A binder for this site has to meet two chemical demands at once. The target surface is built mostly from helices, with loops at its edges, and it sets greasy and aromatic side chains beside acidic and polar ones. Burying the greasy parts calls for nonpolar side chains of suitable size, while the polar groups need hydrogen-bonding partners and the acidic ones discourage further negative charge. The target is the ribonuclease VapC from a Puniceicoccaceae bacterium; VapC proteins are the toxin halves of bacterial toxin-antitoxin pairs. The binder is a nanobody, a single antibody domain that reaches its target mainly through three loops, CDR1 to CDR3.

All structures and binding outcomes described here were computed, and none was measured in a laboratory.

Target sequence: MEDKRVFVDTNILLAATDTDREHHADAKSFLEGSFSGAWRAFACPQIFREYLVVATRPVKNNGLGLSPAEACGNVETFQKLVQTLSEGPSSQEKLAALILRHNLKGKRIHDANLVATMEAHGLRLLKTYNPQDFRPFAQISLLGHSLNQ

Starting nanobody sequence: DVQLVESGGGLVQAGGSLRLSCAASGFTFSDHFMYWGRQAPGKGREWVSGISADGSDTAYASSVKGRFTISRDNAKNTLYLQMNNLKPEDTALYYCVKLDLGSPGGRFDDDLFEYWGQGTQVTVSS

This is the structural model for those sequences.
């Protein structure tokens, strides 16, 4: 069987960073598996920007309270563990189609951009701890803790 | 200190079976992805099979899929590899491997390491 190719949501990277988050062990194990070659993990520039925002936010506001140097260093490490996909003209075209099809507005367009990027690169699997954010997008399969479902 | 101790290797005829074990200590075994690698004489290391921390996800190299089964017992801190229908090309020194991603939670860390056991020899005669 082909290697699983899995796009990761920002909350996977946040959970892997923070030992106190609910899914820490699952997220860390998934990234370890990706580095080993057991499966292939993917992200895009939007995911890393979102990580930096939350990672530098105060802990009292559900952030990680990291310094800019620490947060940027973590992104460099993640980029060794996952493959970064481009956000180019093809993904922009697919985003417009998703916005019109689902009548999307506001911040929901950020989630649609992840789906559009996945489509532009032929990815169907999205690992996330917030599957409700992606329910309208039937073209992708949502994975929580297990990659076999 | 991380310690990985493999056992269960030996000499077996083609078509036979062996079960490898890896006793792990010095870290929280149940929090980590684990995998088996092997190295035949004069060759580079080959990734064989891996398993997620809770055991729910497994992966296999195409050369062993259908013949080998990886499992773990988190209560005993032990990783297993059941090897069936062994072939001469499976002859190798087998290692269990633990990755160290460093501490991304608040550390500027760009070095990733692998911990390998000393290995257990599997020799398959024709």
């Amino acid at each position: 069987m082909e290697d699983k190719r899995v796009f990761v949501d920002t909350n996977i990277l946040l959970a892997a960073t923070d030992t106190d988050r609910e899914h820490h062990a699952d997220a860390k194990s998934f990234l370890e598996g990706s580095f080993s070659g057991a499966w292939r993990a993917f992200a895009c520039p939007q995911i890393f920007r979102e990580y930096l925002v939350v990672a530098t936010r105060p802990v009292k506001n559900n952030g990680l309270g990291l310094s800019p140097a620490e947060a940027c260093g973590n992104v460099e490490t993640f980029q060794k563990l996952v493959q970064t996909l481009s956000e180019g003209p093809s993904s922009q075209e697919k985003l417009a189609a998703l916005i019109l099809r689902h009548n999307l507005k506001g911040k929901r367009i950020h989630d649609a951009n992840l789906v559009a990027t996945m489509e532009a690169h032929g990815l169907r699997l999205l690992k996330t701890y917030n599957p409700q954010d992606f329910r309208p997008f039937a073209q992708i399969s949502l994975l929580g803790h297990s990659l076999n479902q | 200190d991380v310690q990985l101790v493999e056992s269960g290797g030996g000499l077996v005829q083609a078509g036979g079976s062996l079960r490898l074990s890896c006793a792990a200590s010095g870290f929280t075994f149940s929090d980590h992805f684990m995998y088996w690698g092997r190295q035949a004489p004069g060759k580079g290391r080959e990734w064989v099979s891996g398993i997620s921390a809770d055991g729910s996800d497994t992966a296999y190299a195409s050369s062993v899929k259908g013949r080998f089964t990886i499992s773990r017992d988190n209560a005993k801190n032990t990783l297993y590899l059941q090897m069936n229908n062994l072939k001469p090309e499976d002859t190798a020194l087998y290692y269990c491997v633990k990755l160290d991603l460093g501490s991304p939670g608040g550390r500027f860390d760009d070095d990733l390491f692998e911990y390998w056991g000393q290995g257990t020899q599997v020799t398959v005669s024709s």

Residues are numbered sequentially along each chain, not by an antibody scheme. In the starting model, the binder's F33 (CDR1) lay against the target's S29, E32, G33, S36, A38 and W39. Its D57 (CDR2) met the target's W39, S146 and L147. From CDR3, L99 and L112 both reached the target's F35, and L101 sat among the target's L31, E32 and L81. Each variant below was compared with the working design, meaning the best design up to that point.

## Variant 1: F33I and R107Y

This variant paired F33I in CDR1 with R107Y in CDR3. It was predicted to bind far more weakly, so the working design was unchanged. F33 had packed across six target residues, from S29 to W39, and its backbone hydrogen-bonded to the target's E32. R107 had only grazed the target's E70 and N74. Neither new side chain could be placed reliably. Loss of the aromatic ring at 33 may have contributed, but the pair was not separated.

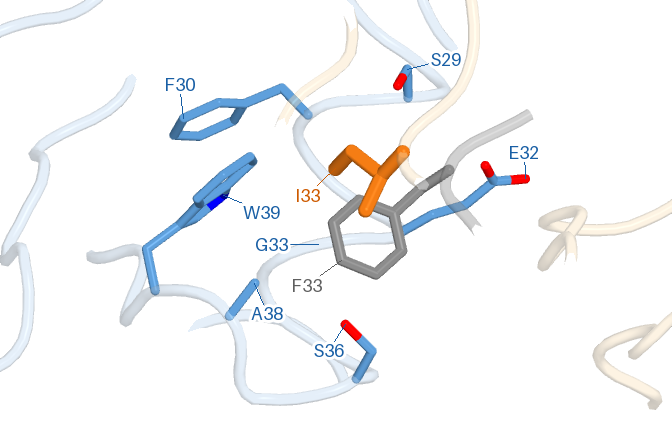
F33I, with the old side chain in gray, the new one in orange, and the target's S29, F30, E32, G33, S36, A38 and W39 in blue. Each close-up shows one of several predicted models, with close polar atoms joined by dashes; the discussion ignores those that don't recur across predictions.

## Variant 2: D57I and L112V

Here D57I in CDR2 was joined by L112V in CDR3. Predicted affinity was lower, and neither substitution was kept. D57 had hydrogen-bonded to the target's S146 and to the backbone of L147; I57 kept packing against the target's W39 and L147 but made neither bond. V112 still packed on the target's F35. Elsewhere, the binder's L99 lost its contacts with the target's E32 and F35. The nonpolar I57 could not replace the polar bonds of D57, which probably accounts for part of the drop.

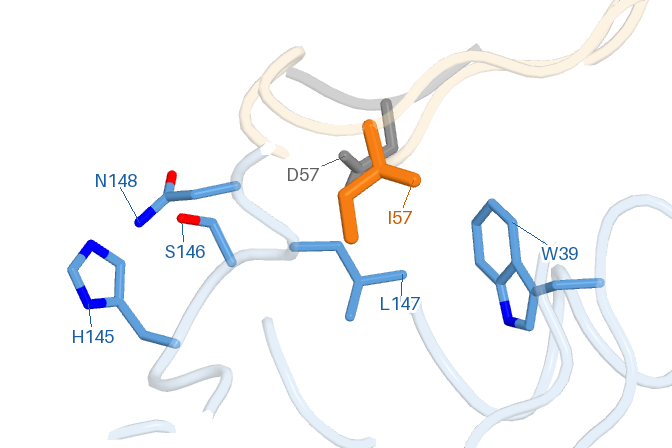
D57I beside the target's W39, H145, S146, L147 and N148.

## Variant 3: S52T

The single substitution S52T, in CDR2, was predicted to weaken binding, and S52 stayed. S52 had made only marginal contact with the target's S29 and W39, whereas T52 packed on W39. By contacts alone this looks like a gain, so the interface does not explain the result.

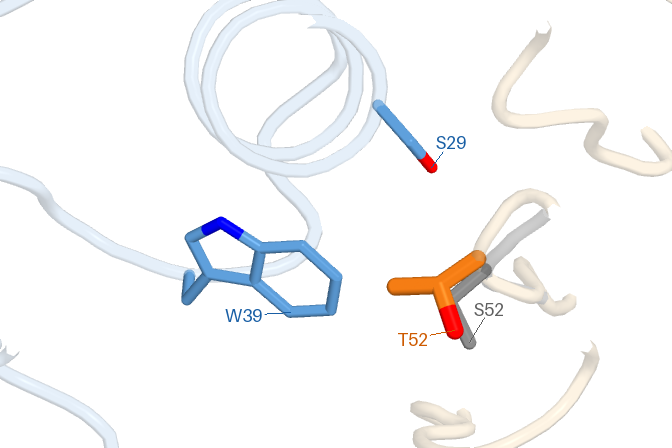
S52T beside the target's S29 and W39.

## Variant 4: A53N, D57F and L99F

Three positions changed together: A53N and D57F in CDR2, and L99F in CDR3. The variant ranked far lower in predicted affinity and was set aside. A53 had offered a backbone hydrogen bond to the target's S29, D57 its bonds to S146 and L147, and L99 its packing on E32, F35 and S36. None of the three replacements had a dependable position in the model. F57 lacks the charged, hydrogen-bonding group of D57, a possible factor, though the blame cannot be divided.

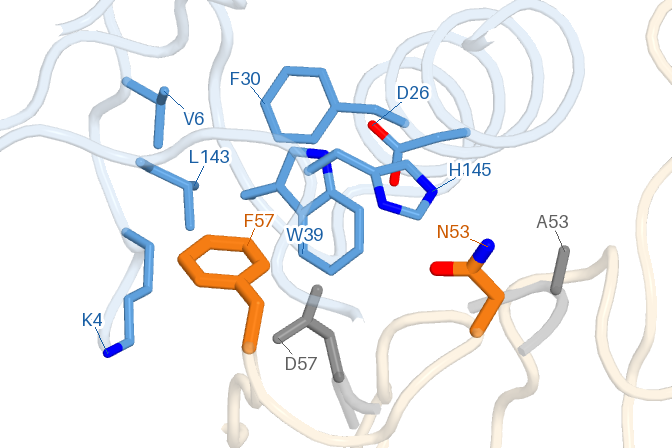
A53N and D57F, with the target's K4, V6, D26, F30, W39, L143 and H145.

## Variant 5: A53Y, G105L and F108Y

This variant combined A53Y in CDR2 with G105L and F108Y in CDR3. It was predicted to bind more tightly, and all three substitutions were carried forward. A53 had contributed only its backbone bond to the target's S29. Y53 kept that bond, packed on the target's A25, D26, S29 and H145, and hydrogen-bonded to H145. Y108 added the target's A69 to the earlier contact with G73, while L105 merely brushed T17. The larger, partly polar Y53 offers the clearest reason for the gain, though it was not tested alone.

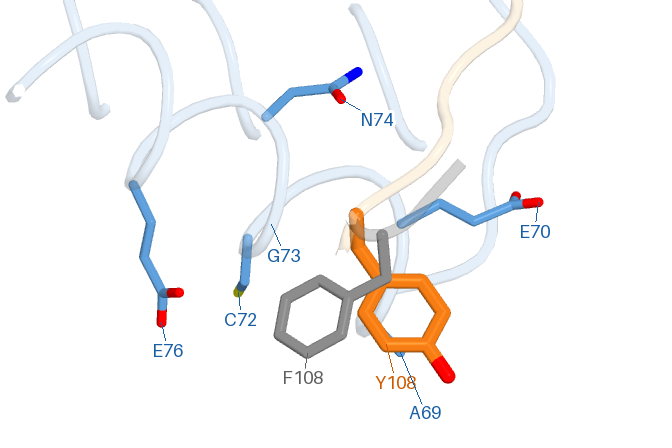
F108Y beside the target's A69, E70, C72, G73, N74 and E76.

## Variant 6: P104L

One CDR3 residue changed, P104L. Predicted affinity was higher again, and L104 joined the working design. In the preceding model P104 had leaned on the target's T19 and H24; L104 packed on F78 instead. Pairing a nonpolar side chain with the target's aromatic F78 plausibly helped, and here the gain belongs to one substitution.

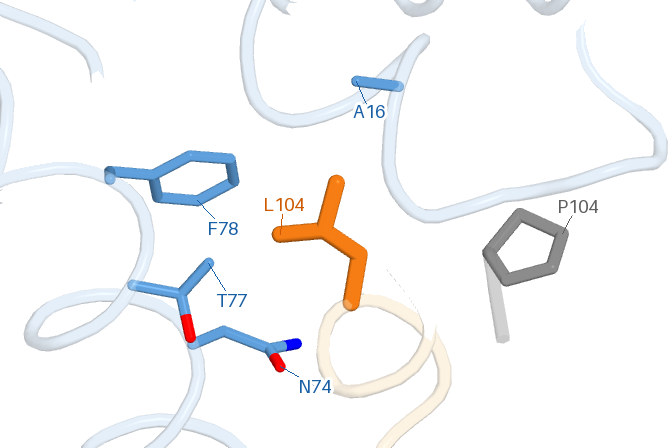
P104L, with the old binder laid onto the new pose, near the target's A16, N74, T77 and F78.

## Variant 7: F33L and L99N

F33L in CDR1 was combined with L99N in CDR3. The pair was predicted to destabilize the complex severely, and the working design stood. F33 had covered the target from S29 to W39, and L99 had packed on E32, F35 and S36. The model gave no trustworthy placement for L33 or N99. Polar N99 is a poor match for the greasy F35, and L33 lacks an aromatic ring; either could have contributed.

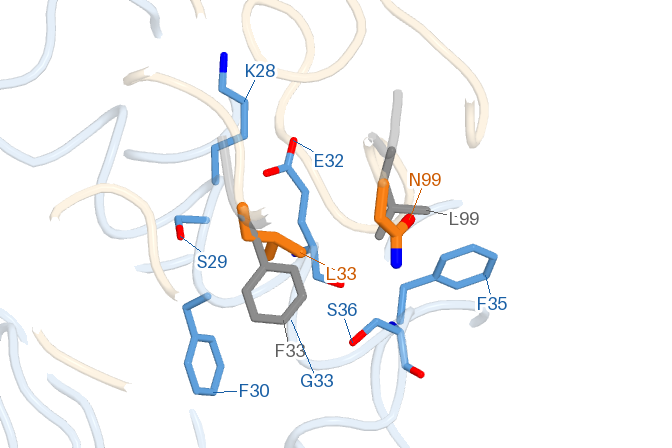
F33L and L99N, laid onto the earlier design's pose, with the target's K28, S29, F30, E32, G33, F35 and S36.

## Variant 8: S52N, L99R and L112D

This triple variant carried S52N in CDR2 with L99R and L112D in CDR3. It ranked far lower for predicted binding, and nothing was retained. S52 had scarcely met the target's S29, but L99 and L112 had both packed on F35. All three new side chains lacked a reliable pose. Setting charged groups where two leucines had met an aromatic residue is the likeliest problem, although the variant does not show which mattered most.

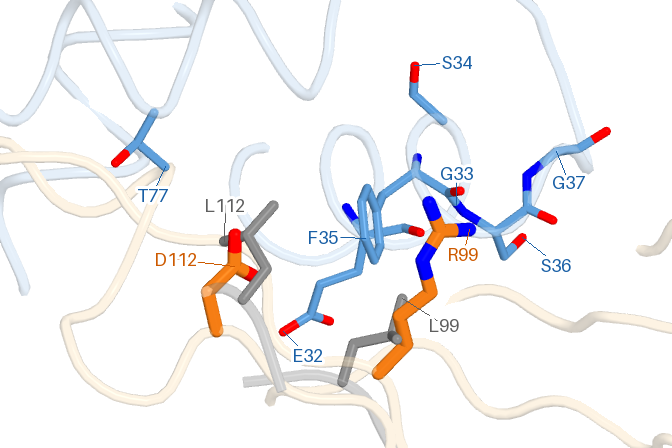
L99R and L112D, laid onto the earlier design's pose, near the target's E32, G33, S34, F35, S36, G37 and T77.

## Variant 9: Y53D and L104W

Y53D in CDR2 was tried with L104W in CDR3. Binding was predicted to be much weaker, so Y53 and L104 remained. D53 preserved the backbone hydrogen bond to the target's S29 but lost the packing on A25 and D26. W104 gained contacts with T17 and L31 while keeping F78, and the whole binder shifted. Added negative charge near the target's D26 may have been unfavorable; the two effects cannot be separated.

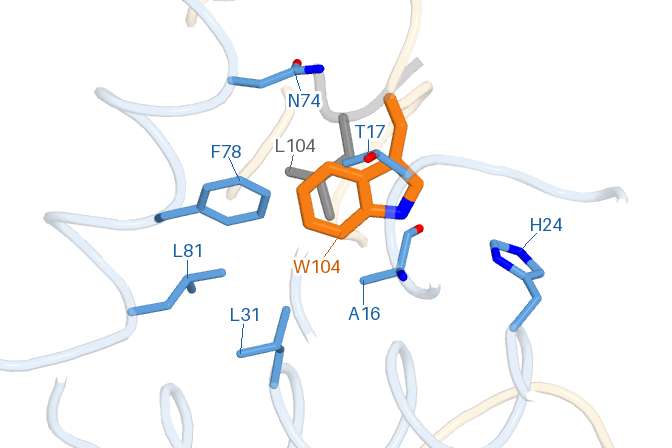
L104W beside the target's A16, T17, H24, L31, N74, F78 and L81.

## Variant 10: T58N and L101D

T58N in CDR2 accompanied L101D in CDR3. The variant was predicted to bind far more weakly and was not adopted. T58 had no lasting contact with the target, whereas L101 packed on its L31, E32 and L81. Neither replacement was placed with confidence. An acidic side chain suits neither the two target leucines nor the acidic E32, which makes L101D the likelier cause.

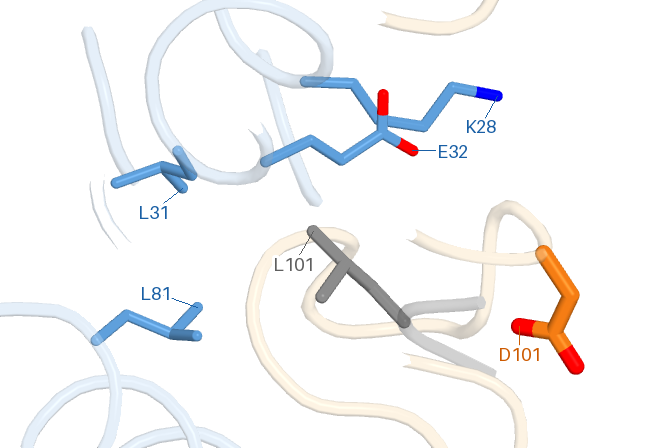
L101D, laid onto the earlier design's pose, with the target's K28, L31, E32 and L81.

## Variant 11: L101W

The same CDR3 position was then changed alone, L101W. Predicted affinity was again far lower, and L101 stayed. The leucine's contacts with the target's L31, E32 and L81 had no dependable counterpart for W101. Since tryptophan is nonpolar but much bulkier, size may be the difficulty here.

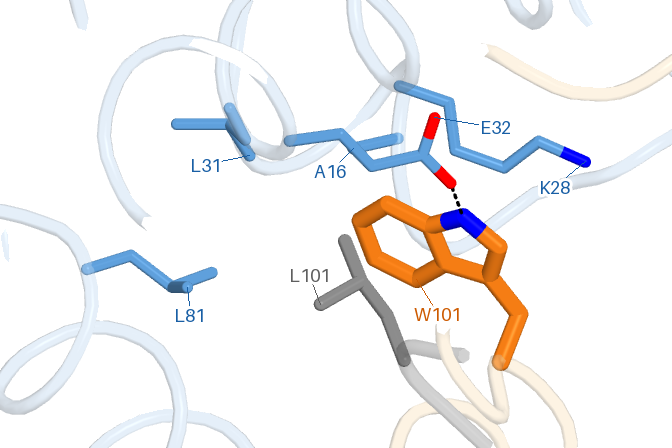
L101W beside the target's A16, K28, L31, E32 and L81.

## Variant 12: L99N and G106H

Both substitutions lay in CDR3: L99N and G106H. Together they were predicted to weaken binding greatly, and the working design did not change. L99 had packed on the target's E32, F35 and S36; G106 had just skimmed E70 and N74. The model was unsure of both new residues. Polar N99 facing F35 is a plausible liability, but H106 may have added to it.

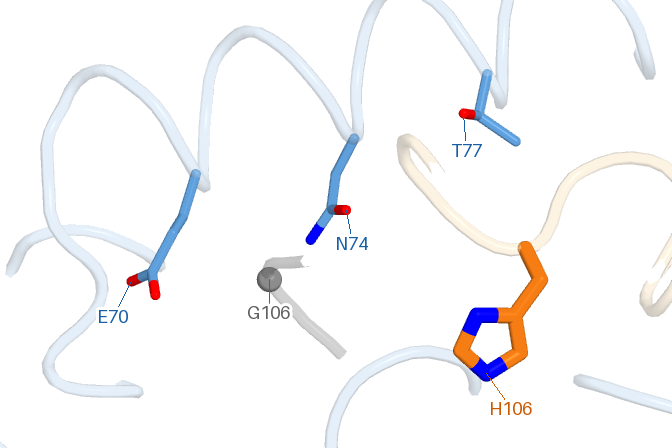
G106H, laid onto the earlier design's pose, near the target's E70, N74 and T77.

## Variant 13: D57E, G106Y and L112I

D57E in CDR2 came with G106Y and L112I in CDR3. The variant ranked lower in predicted affinity, and all three substitutions were dropped. E57 kept the negative charge and the packing on the target's W39, yet lost S146 and L147 along with both hydrogen bonds. I112 held F35 and added L81, Y106 found no stable partner, and Y108 regained G73. The longer side chain of E57 may fit less well than D57, though three changes are entangled.

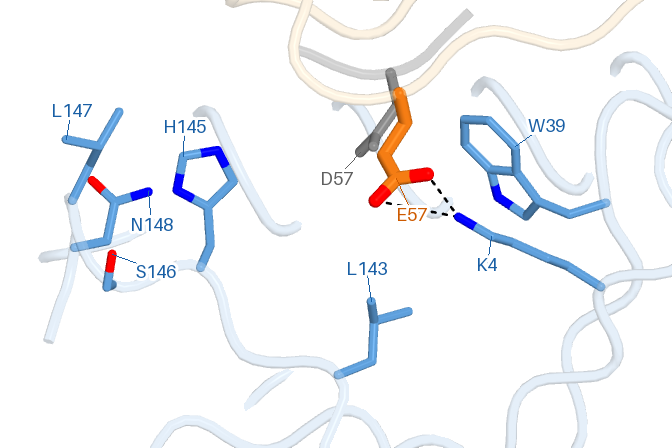
D57E, with the target's K4, W39, L143, H145, S146, L147 and N148.

## Variant 14: F33S

F33S, in CDR1, was tested alone. It was predicted to destabilize the complex strongly, and F33 was kept. The phenylalanine had packed on the target's S29, E32, G33, S36, A38 and W39, while S33 had no reliable placement. A small polar side chain cannot supply the same aromatic, nonpolar surface, a likely reason for the fall.

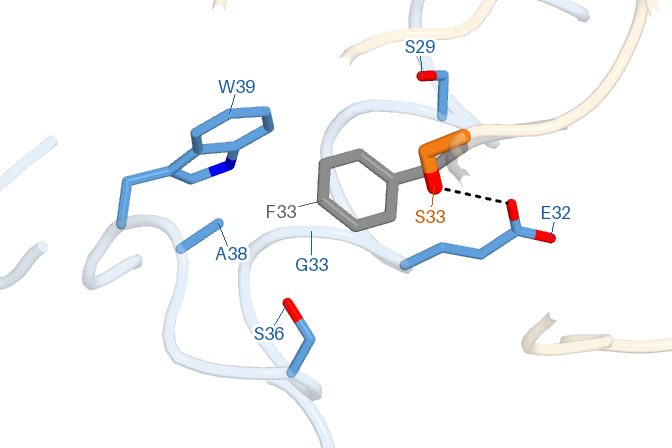
F33S beside the target's S29, E32, G33, S36, A38 and W39.

## Variant 15: S52A and D54H

Two CDR2 residues changed, S52A and D54H. The pair was predicted to strengthen binding, and both entered the working design. A52 touched the target's S29 and W39 only lightly. D54 had made no steady contact, but H54 hydrogen-bonded to the backbone of the target's H145. Y53 also bonded to H145, D31 packed on A25, and the backbone of F33 gained a bond to S29. Replacing an acidic residue near the target's D26 may have helped, but S52A could share the credit.

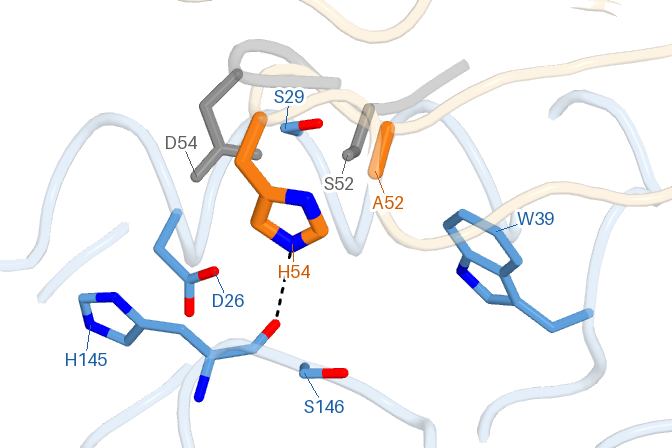
S52A and D54H, with the target's D26, S29, W39, H145 and S146.

## Variant 16: D57L, L104P and R107K

D57L in CDR2 was combined with L104P and R107K in CDR3. Predicted affinity was far lower, and the working design held. L57 packed on the target's K4 and W39 but lost S146, L147 and both hydrogen bonds. P104 touched T17, giving up A16, T77, F78 and a backbone bond to N74. K107 made only slight contact with G73, and the bonds from Y53 and H54 to H145 also vanished. Losing polar bonds at 57 and nonpolar packing at 104 could both have cost affinity.

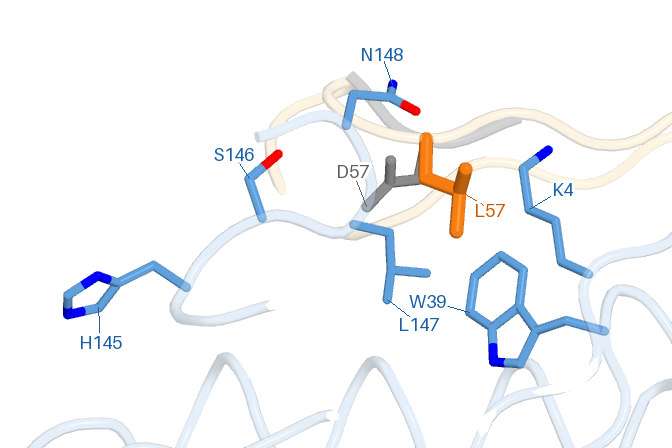
D57L beside the target's K4, W39, H145, S146, L147 and N148.

## Variant 17: F33M, L105F and R107N

F33M in CDR1 was joined by L105F and R107N in CDR3. The variant was predicted to bind far more weakly, and none of it was kept. M33 retained a backbone bond to the target's E32 and packing on G33 and S36, but lost the rest of F33's contacts. F105 gained T17, N74, T77 and F78; N107 had no steady contact. The binder's D31, Y53 and D57 also lost contacts. Methionine is nonpolar but not aromatic, so the missing ring may matter, with the other changes still in play.

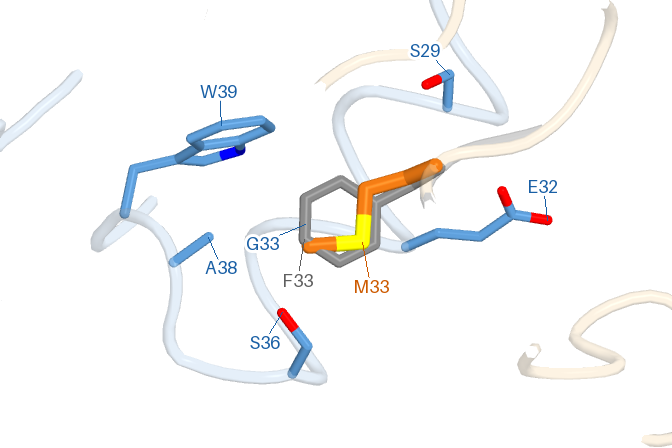
F33M, with the target's S29, E32, G33, S36, A38 and W39.

## Variant 18: G106P

A lone CDR3 substitution, G106P, was predicted to weaken binding, leaving G106 in place. The glycine had barely reached the target's N74; P106 lightly touched L66 and N74. So small a change in contacts does not account for the lower ranking.

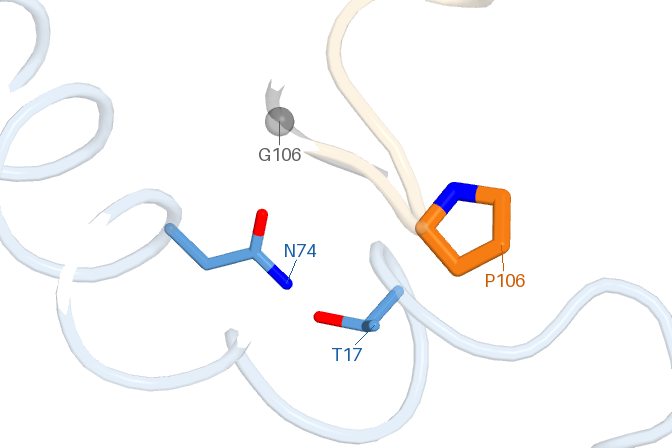
G106P, with the old binder laid onto the new pose, near the target's T17 and N74.

## The best design and what the site favors

The best design overall was the one reached with S52A and D54H, which also carried A53Y, P104L, G105L and F108Y. It was predicted to bind far more tightly than the starting nanobody.

Best nanobody sequence: DVQLVESGGGLVQAGGSLRLSCAASGFTFSDHFMYWGRQAPGKGREWVSGIAYHGSDTAYASSVKGRFTISRDNAKNTLYLQMNNLKPEDTALYYCVKLDLGSLLGRYDDDLFEYWGQGTQVTVSS

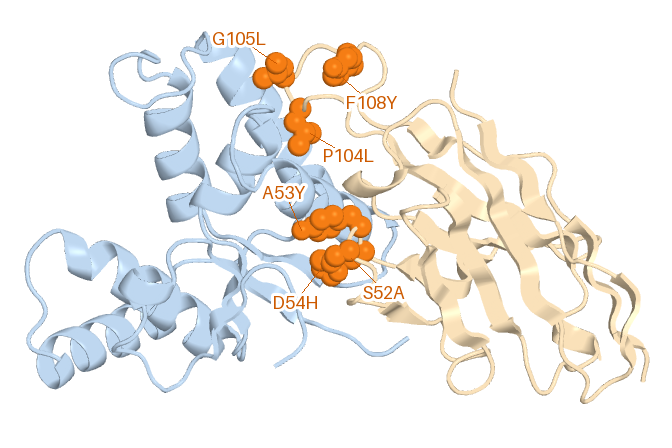
The whole complex, with the target in pale blue, the binder in pale orange, and side chains that differ from the start as orange spheres.

The predictions favor an aromatic F at binder position 33, against the target's S29 to W39 surface. I, L, M and S all ranked far lower there, and S did so alone. They also favor L at 101, between the target's L31 and L81: W failed alone in the predictions, and D fared no better alongside T58N. L at 104 is supported by a single-substitution gain and by its packing near F78.

Other lessons are less certain because substitutions came together. D57 appears valuable for its hydrogen bonds to the target's S146 and L147; I, F, E and L all accompanied losses. Leucines at 99 and 112 suit the target's F35, and polar or charged replacements there look risky, but even the nonpolar alternatives appeared only in lower-ranked combinations. Y53 and H54 are favored for their bonds to H145, within successful groups.

At 52, a small A was accepted in a winning pair, while T alone ranked lower. G106 is best left alone, since P was unfavorable by itself. The predictions advise against adding negative charge near the target's D26 or E32, and against judging a substitution by contacts alone: S52T gained packing and still ranked lower.